Side-chain replacements in an antibody Fv against a basic, partly hydrophobic site

A surface that mixes lysines and arginines with exposed hydrophobic side chains sets a binder two tasks: to cover the nonpolar patch, and to do so without burying the neighbouring charges unpaired. Here that surface was a mostly helical site on 3-deoxy-7-phosphoheptulonate synthase from Pseudoruminococcus massiliensis, and the binder was an antibody Fv. All structures and outcomes were computed, and none was tested experimentally.

Target sequence, possibly a single domain of the enzyme: MLNGMILSHNHPSNSPPSPADIYNLRAFNLAEVRAVTKYGVYSVKQPEIWKKEFSSREELNQKFLDLVEPIKAKILIQHKKGKIDIEQANFLAQNMIMRRIARRYGVVIELERW

Starting design: VH: QVQLVESGGGVVQPGRSLRLSCAASGFTFSDSSMHWVRQAPGKGLEWVALIGYDSDDKYYADSVKGRFTISRDNSKNTVYLQVNTLRAEDTALYYCARLVDPVFPLGDDDSDYWGQGTLVTVSS VL: QSVLTQPPSVSAAPGQMVTISCSGSSSNIGRSKVSWYQHLPGTAPKLLIYDNNKRASGIPDRFSGSKSGTSVTLGITGLQTGDEADYYCGTLDFLTLGWVFGGGTKLTVL

Modelled complex:
């Protein structure tokens, strides 16, 4: 059982913690999930209180998918103005979606830079 | 013409709360992202928080995350900063600003606007 | 320790030129548009340069900005005593979605 443990793993894409990481944080009662990237370590820790319930990994994945189109629409506006490029837009989208999901459940995403 | 006017600063004891307000006029507030920036005595500028043109985009400096909350009311052209669990290191002049920000405003922006600041002193 | 690194101070005589550097990382300066600010104590900061190299309205052409990789440089030619101020770089970090300022550079005109 992984109860109270810290799960640390690599994110080769350098993305923030995923819906699966938030699911694992609760499902295995982990103290922390760390995602190691070239920029530093993202961290999500077991909150004192989970603000909302979820029953499955699929539920969290669906929350992610529901946010894709509204977030892309915002980012497309700035991309068309030449303010951001396509690679930056992809990183922004993932971060914006995951931070909204984390906030919904009372989980804080932190980045500790190298 | 353009004005940003901060209010709500004062002298408070550690652990107390304040609500800072920033009233805007002279530009399209509802298309703008808004920022709070502070300067502690003898220190440089420190970014505190931002709120995007829609209220769903809220981001905070690590030093205030979990203690401060940014919000806006577009019907009053006002941005707020709720500053909770204040510490001595939160003593600073707090500016409200519209920065040239590549992501969070809706409208085109090639100008910044800053208020005069409101002073928060955390002292026992 | 500021995320964006600037020299603490620079100085030169009136009429001369200085440059002020600001170094960051791929997630901020490397990918995001950078601004430069002039800050006189007792006043609000003032935008000099936005989008790496565009002068804000009313800023004379002796102020310039440039970007190379993860660093930006503010150039000031024809120095005047009124240019004595603190100068900051600032930008959005696309990984944290937070804003960041450099630690500031005090310009002294001798």
């Amino acid at each position: 059982m992984l109860n109270g443990m810290i799960l640390s793993h690599n994110h080769p894409s350098n993305s923030p913690p995923s819906p699966a990481d938030i699911y694992n944080l609760r499902a295995f009662n982990l103290a922390e999930v760390r995602a190691v990237t070239k920029y530093g370590v993202y961290s999500v820790k077991q909150p004192e209180i989970w603000k909302k319930e979820f029953s499955s990994r699929e539920e969290l994945n669906q929350k992610f998918l529901d946010l894709v189109e509204p977030i892309k629409a915002k980012i497309l506006i700035q991309h068309k103005k030449g303010k951001i490029d396509i690679e930056q837009a992809n990183f922004l989208a993932q971060n914006m979606i995951m931070r909204r999901i984390a906030r919904r459940y009372g989980v804080v995403i932190e980045l500790e830079r190298w | 013409q353009v004005q940003l006017v901060e209010s709500g600063g004062g002298v408070v004891q550690p652990g107390r709360s304040l609500r800072l307000s920033c009233a805007a006029s002279g530009f399209t507030f509802s298309d703008s992202s808004m920022h709070w920036v502070r300067q502690a005595p003898g220190k440089g500028l420190e970014w505190v928080a931002l709120i995007g043109y829609d209220s769903d985009d809220k981001y905070y400096a690590d030093s205030v995350k979990g203690r401060f909350t940014i919000s806006r009311d577009n019907s009053k052209n006002t941005v707020y900063l709720q500053v909770n669990t204040l510490r001595a290191e939160d003593t600073a002049l707090y500016y409200c600003a519209r920065l040239v920000d590549p992501v969070f405003p809706l409208g085109d922006d090639d100008s910044d606007y800053w208020g005069q600041g409101t002073l928060v002193t955390v002292s026992s | 320790q500021s995320v964006l690194t600037q020299p603490p101070s620079v100085s030169a005589a009136p009429g001369q030129m200085v440059t002020i550097s600001c170094s960051g990382s791929s997630s901020n300066i490397g990918r995001s548009k950078v601004s430069w600010y002039q800050h006189l104590p007792g006043t609000a900061p003032k935008l000099l340069i936005y989008d790496n190299n565009k002068r804000a309205s009313g800023i004379p052409d002796r102020f310039s900005g440039s970007k190379s990789g993860t660093s930006v440089t503010l150039g000031i030619t024809g120095l005047q005593t009124g240019d004595e101020a603190d100068y900051y770089c600032g930008t959005l970090d696309f990984l944290t979605l937070g804003w960041v300022f450099g630690g500031g550079t005090k310009l002294t005109v001798l």

Binder residues carry H: for the heavy chain or L: for the light chain, and target residues have no prefix. Numbering is sequential along each chain. Each variant was built from, and compared with, the incumbent, the best design up to that point.

H:Pro102Leu in CDR-H3 with L:Ser32Ala in CDR-L1 ranked far lower than the starting design. The proline had only grazed Gln78, Lys83 and Ile84, and the serine had brushed Gln88. The variant could not be placed reliably on the target. Such light contacts did not explain the loss, though the proline may have shaped its loop.

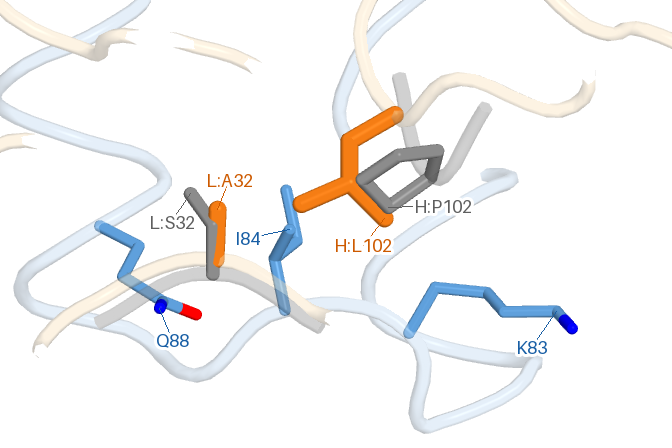
H:Pro102Leu and L:Ser32Ala near Lys83, Ile84 and Gln88, with old side chains gray, new ones orange and target residues blue. Here and below, any dashes link polar atoms that lie close in one sampled model; the discussion ignores those that don't recur across predictions.

Computed binding went down sharply with H:Val103Tyr in CDR-H3 and L:Leu97Trp in CDR-L3. The valine had rested against Leu92, and the leucine against Leu92, Asn95 and Met96. No dependable pose emerged, perhaps because this hydrophobic patch lacked room for one or both aromatic side chains.

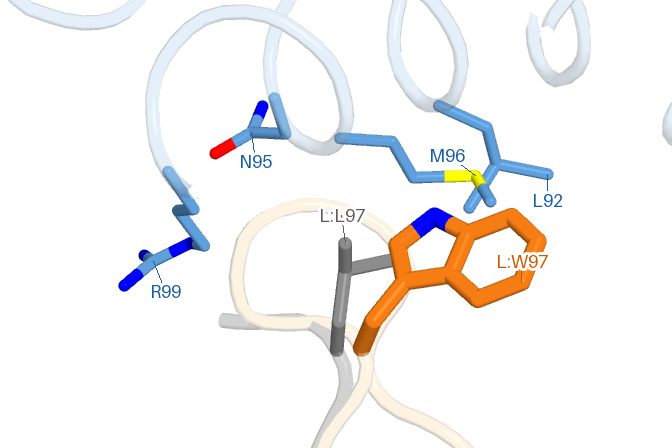
L:Leu97Trp, overlaid on the earlier pose, with Leu92, Asn95, Met96 and Arg99.

H:Asp57Tyr in CDR-H2 with H:Pro105Leu in CDR-H3 was predicted to be about neutral, and the incumbent stayed. The aspartate's salt bridges to Lys74 and Arg100 gave way to tyrosine packing against Met96. H:Leu105 kept the backbone hydrogen bond to Gln78, and H:Ser55 gained one to Arg103. The new contacts may have offset the lost charge pairs.

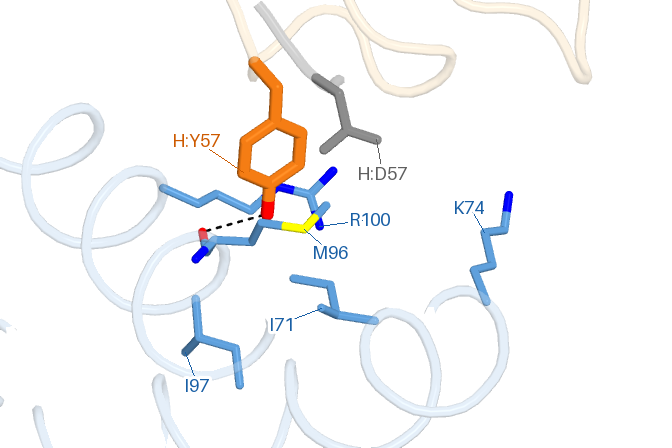
H:Asp57Tyr among Ile71, Lys74, Met96, Ile97 and Arg100.

Combining H:Tyr59Asn in CDR-H2 with H:Gly107Ser in CDR-H3 gave a much poorer predicted binder. The tyrosine had lain against Arg99, while the glycine had scarcely reached Lys81. The new contacts were uncertain. Losing a ring that supported the arginine, or restricting the loop's backbone, could have been responsible.

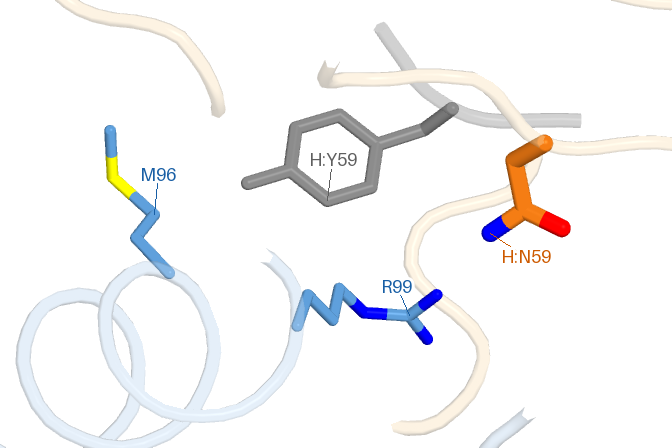
H:Tyr59Asn beside Met96 and Arg99.

The CDR-H2 pair H:Asp57His and H:Tyr59Arg ranked lower. It removed the carboxylate paired with Lys74 and Arg100 and put a positive charge where the ring had met Arg99. Repulsion was plausible, although there was no trustworthy pose to show it.

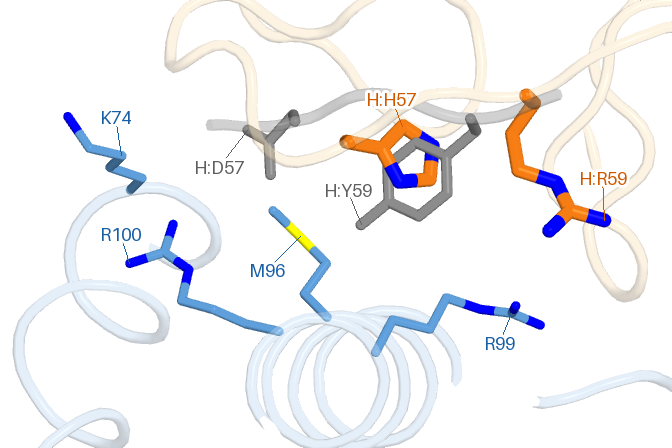
H:Asp57His and H:Tyr59Arg with Lys74, Met96, Arg99 and Arg100.

In the same loop, H:Asp56Glu with H:Asp57Ala was predicted to be deleterious. H:Asp56 had packed and formed a salt bridge with Arg100, and made a backbone hydrogen bond to Arg103. The variant's placement was unresolved. Glutamate may have fitted less well, and alanine would give up the salt bridges of H:Asp57 without the packing that tyrosine had offered.

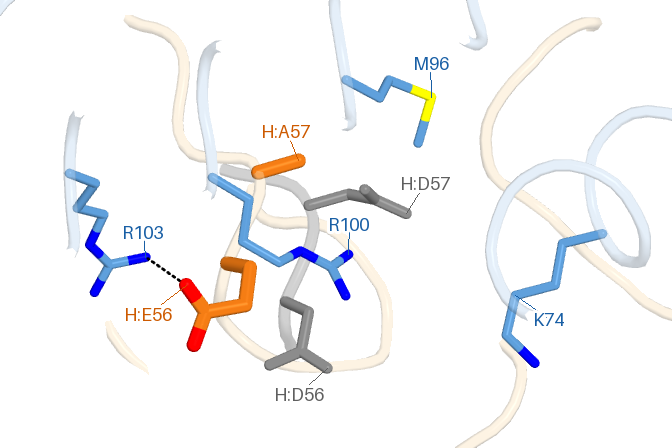
H:Asp56Glu and H:Asp57Ala with Lys74, Met96, Arg100 and Arg103.

L:Lys33Arg in CDR-L1 with L:Leu95Glu in CDR-L3 ranked far lower. The lysine had lain along Lys83, and the leucine had nestled against Tyr39 and Leu111, with a backbone hydrogen bond to Arg99. No reliable complex was predicted. Putting a carboxylate in that largely nonpolar spot was a likely cost.

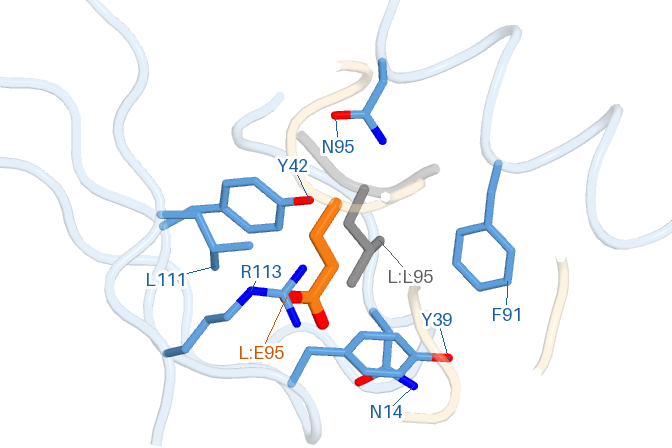
L:Leu95Glu, overlaid on the earlier pose, with Asn14, Tyr39, Tyr42, Phe91, Asn95, Leu111 and Arg113.

With L:Arg31Leu in CDR-L1 and L:Thr96Glu in CDR-L3, computed binding went up, and this variant became the incumbent. The arginine's salt bridges to Asp85 and Glu87 were exchanged for a backbone hydrogen bond between the leucine and Gln88. The threonine had only skimmed Arg99, Leu111 and Arg113, whereas glutamate packed against Arg113 and paired with its charge. L:Leu95 added packing with Tyr42 and L:Leu97 with Arg99, while L:Lys33 lost its packing with Lys83. Either replacement might have helped CDR-L3 settle closer.

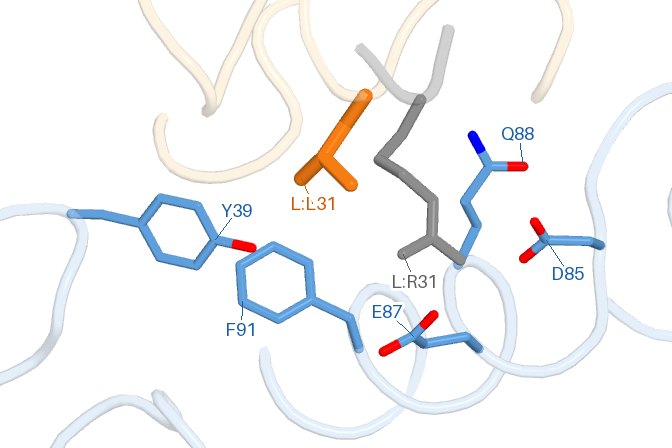
L:Arg31Leu with Tyr39, Asp85, Glu87, Gln88 and Phe91.

H:Leu106Asp in CDR-H3 with L:Ser26Gly in CDR-L1 ranked higher, and both were carried forward. The leucine had touched Ile77 and made a backbone hydrogen bond to Lys81; aspartate instead formed a salt bridge with Lys81. Glycine kept little of the serine's contact with Tyr39. H:Pro105 now packed against Ile77 and lost its backbone hydrogen bond to Gln78, H:Asp101 gained such a bond, and L:Lys33 returned to Lys83. The new charge pair was a plausible contributor, but was not tested alone.

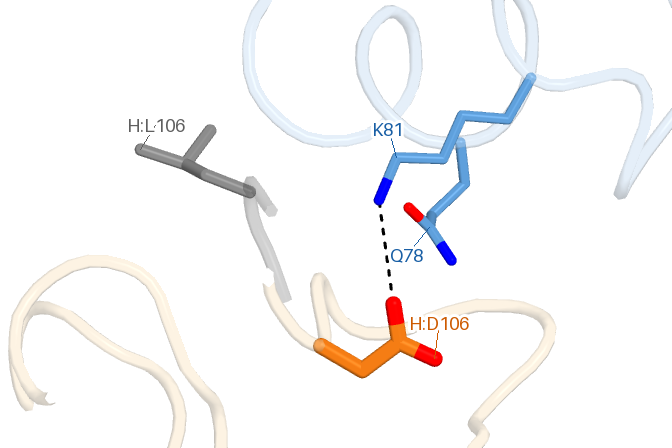
H:Leu106Asp with Gln78 and Lys81, the old binder overlaid on the new pose.

H:Asp56Lys with L:Leu95Trp was predicted to be strongly deleterious. In the incumbent, the aspartate bridged Lys74 and Arg100, and the leucine sat among Tyr39, Tyr42, Phe91 and Leu111. The variant found no convincing pose. Lysine probably faced like charges, and tryptophan may have overfilled the pocket.

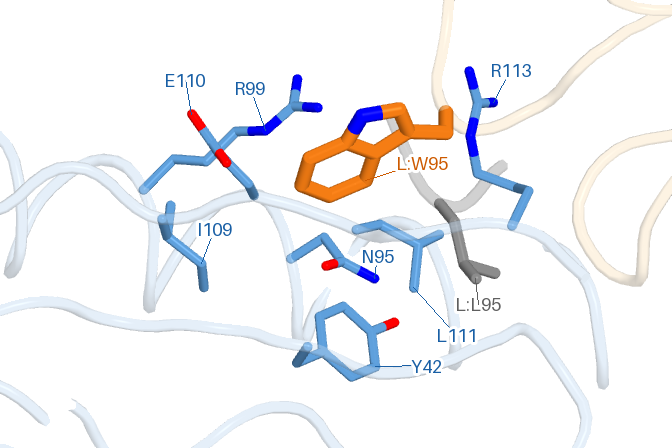
L:Leu95Trp with Tyr42, Asn95, Arg99, Ile109, Glu110, Leu111 and Arg113.

The reversions L:Leu31Arg and L:Glu96Thr made a far poorer predicted binder. The leucine had been packing against Tyr39 while keeping its bond to Gln88, and the glutamate had touched Leu111 and paired with Arg113. The restored residues could not be positioned with confidence. At least one of the earlier replacements evidently still mattered.

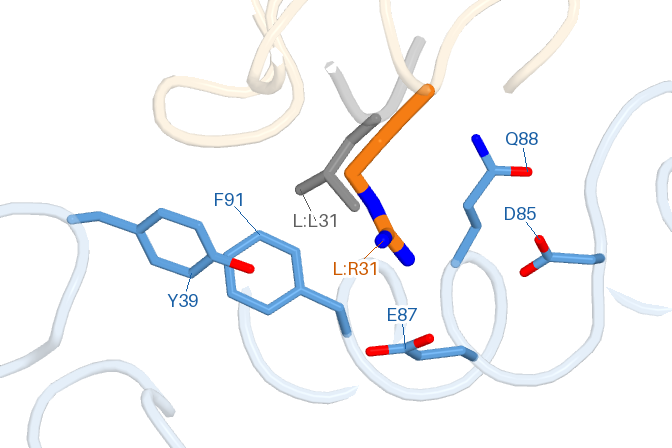
L:Leu31Arg with Tyr39, Asp85, Glu87, Gln88 and Phe91.

Computed binding went down steeply with H:Pro105Ser and L:Lys33Ser. H:Ser105 traded the proline's packing against Ile77 for a backbone hydrogen bond to Gln78, and L:Ser33 left Lys83 without finding a steady partner. H:Asp106 gained a backbone hydrogen bond to Lys81, but those of H:Asp101 to Gln78 and H:Gly107 to Lys81 disappeared, as did the packing of L:Leu31 against Tyr39. The small polar side chains may have supplied too little packing surface.

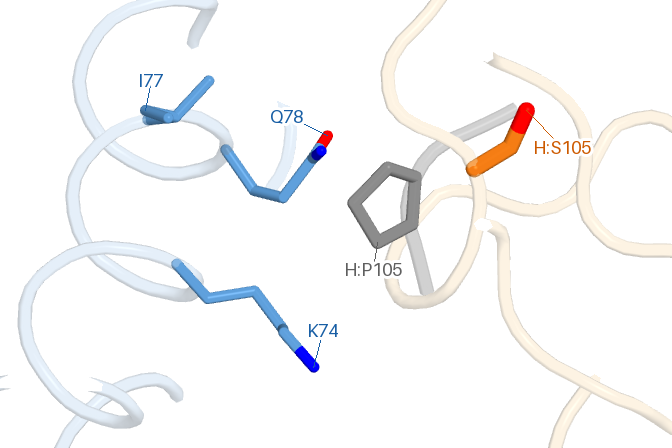
H:Pro105Ser beside Lys74, Ile77 and Gln78.

H:Val103Tyr with L:Lys33Glu ranked far lower. The valine had contacted Leu92 and the lysine Lys83. Although glutamate might have been expected to suit Lys83, no credible pose resulted. Both variants containing H:Tyr103 fared badly, consistent with crowding near Leu92, but neither isolated it.

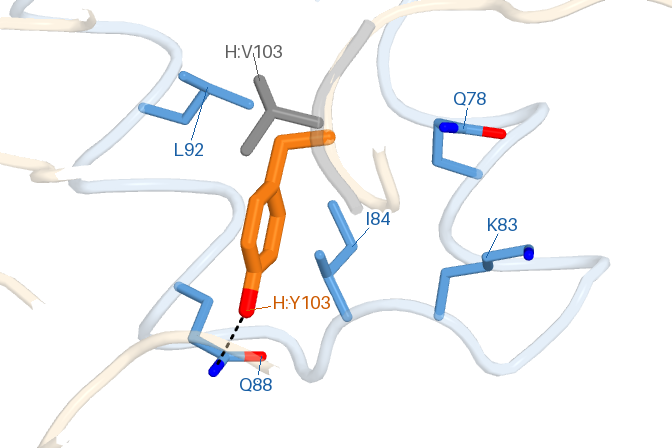
H:Val103Tyr with Gln78, Lys83, Ile84, Gln88 and Leu92.

H:Lys58Ile in CDR-H2 with L:Glu96Thr was predicted to be beneficial and became the incumbent. The lysine had hardly met Arg103; isoleucine made a backbone hydrogen bond to it and removed a positive charge from a basic neighbourhood. Threonine gave up the salt bridge, retaining only glancing contact with Arg99, Leu111 and Arg113. The glutamate was therefore dispensable here, which suggested that the earlier double reversion had suffered mainly from L:Leu31Arg.

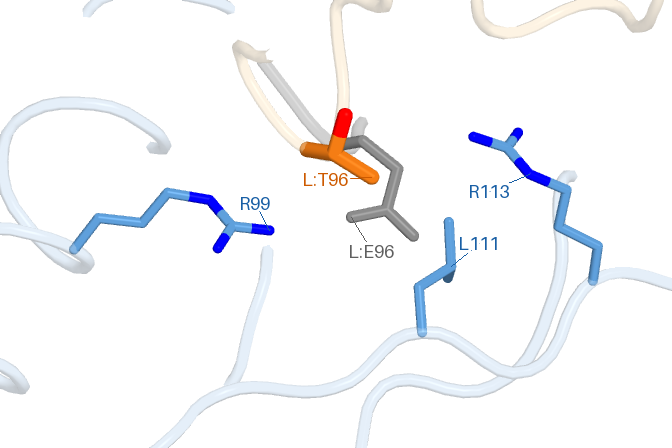
L:Glu96Thr with Arg99, Leu111 and Arg113.

That variant was the best design overall: VH: QVQLVESGGGVVQPGRSLRLSCAASGFTFSDSSMHWVRQAPGKGLEWVALIGYDSDDIYYADSVKGRFTISRDNSKNTVYLQVNTLRAEDTALYYCARLVDPVFPDGDDDSDYWGQGTLVTVSS VL: QSVLTQPPSVSAAPGQMVTISCSGSGSNIGLSKVSWYQHLPGTAPKLLIYDNNKRASGIPDRFSGSKSGTSVTLGITGLQTGDEADYYCGTLDFLTLGWVFGGGTKLTVL

It differed from the start by H:Lys58Ile, H:Leu106Asp, L:Ser26Gly and L:Arg31Leu, and ranked far higher. Its predicted interface was moderately confident.

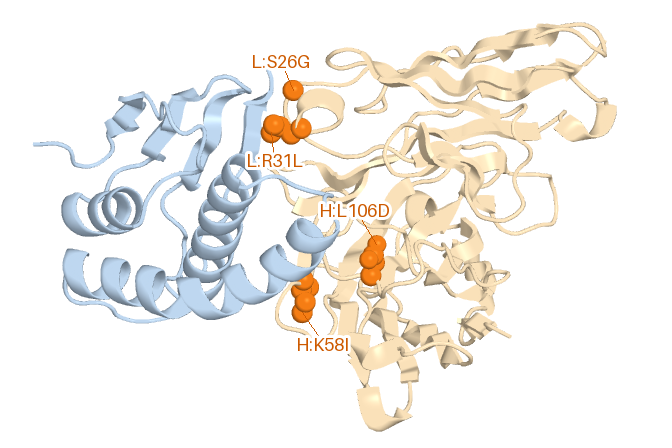
The final complex, with the target pale blue, the binder pale orange and side chains that differ from the start as orange spheres.

Overall, the predictions favored carboxylates facing the target's basic residues: H:Asp54, H:Asp56 and H:Asp57 around Lys74 and Arg100, H:Asp106 and H:Asp108 at Lys81, H:Asp110 and L:Asp51 at Lys83, and L:Asp93 at Arg113. Not every salt bridge was needed, since variants with H:Tyr57 or L:Thr96 held their ground or improved.

For the hydrophobic surface, they favored the ring of L:Phe94 on Phe91 and Leu92, together with medium-sized aliphatic side chains: L:Leu31 at Tyr39 and Phe91, L:Leu95 in its largely aromatic pocket, L:Leu97 at Met96 and H:Val103 at Leu92. They also favored keeping the packing of H:Tyr59 and L:Lys33, and possibly the loop geometry set by H:Pro102 and H:Gly107. They disfavored added positive charge in CDR-H2, arginine in place of L:Leu31, an acid in place of L:Leu95, and bulky aromatics in place of H:Val103, L:Leu95 or L:Leu97. Because the replacements came in pairs, each single-position preference remained an inference.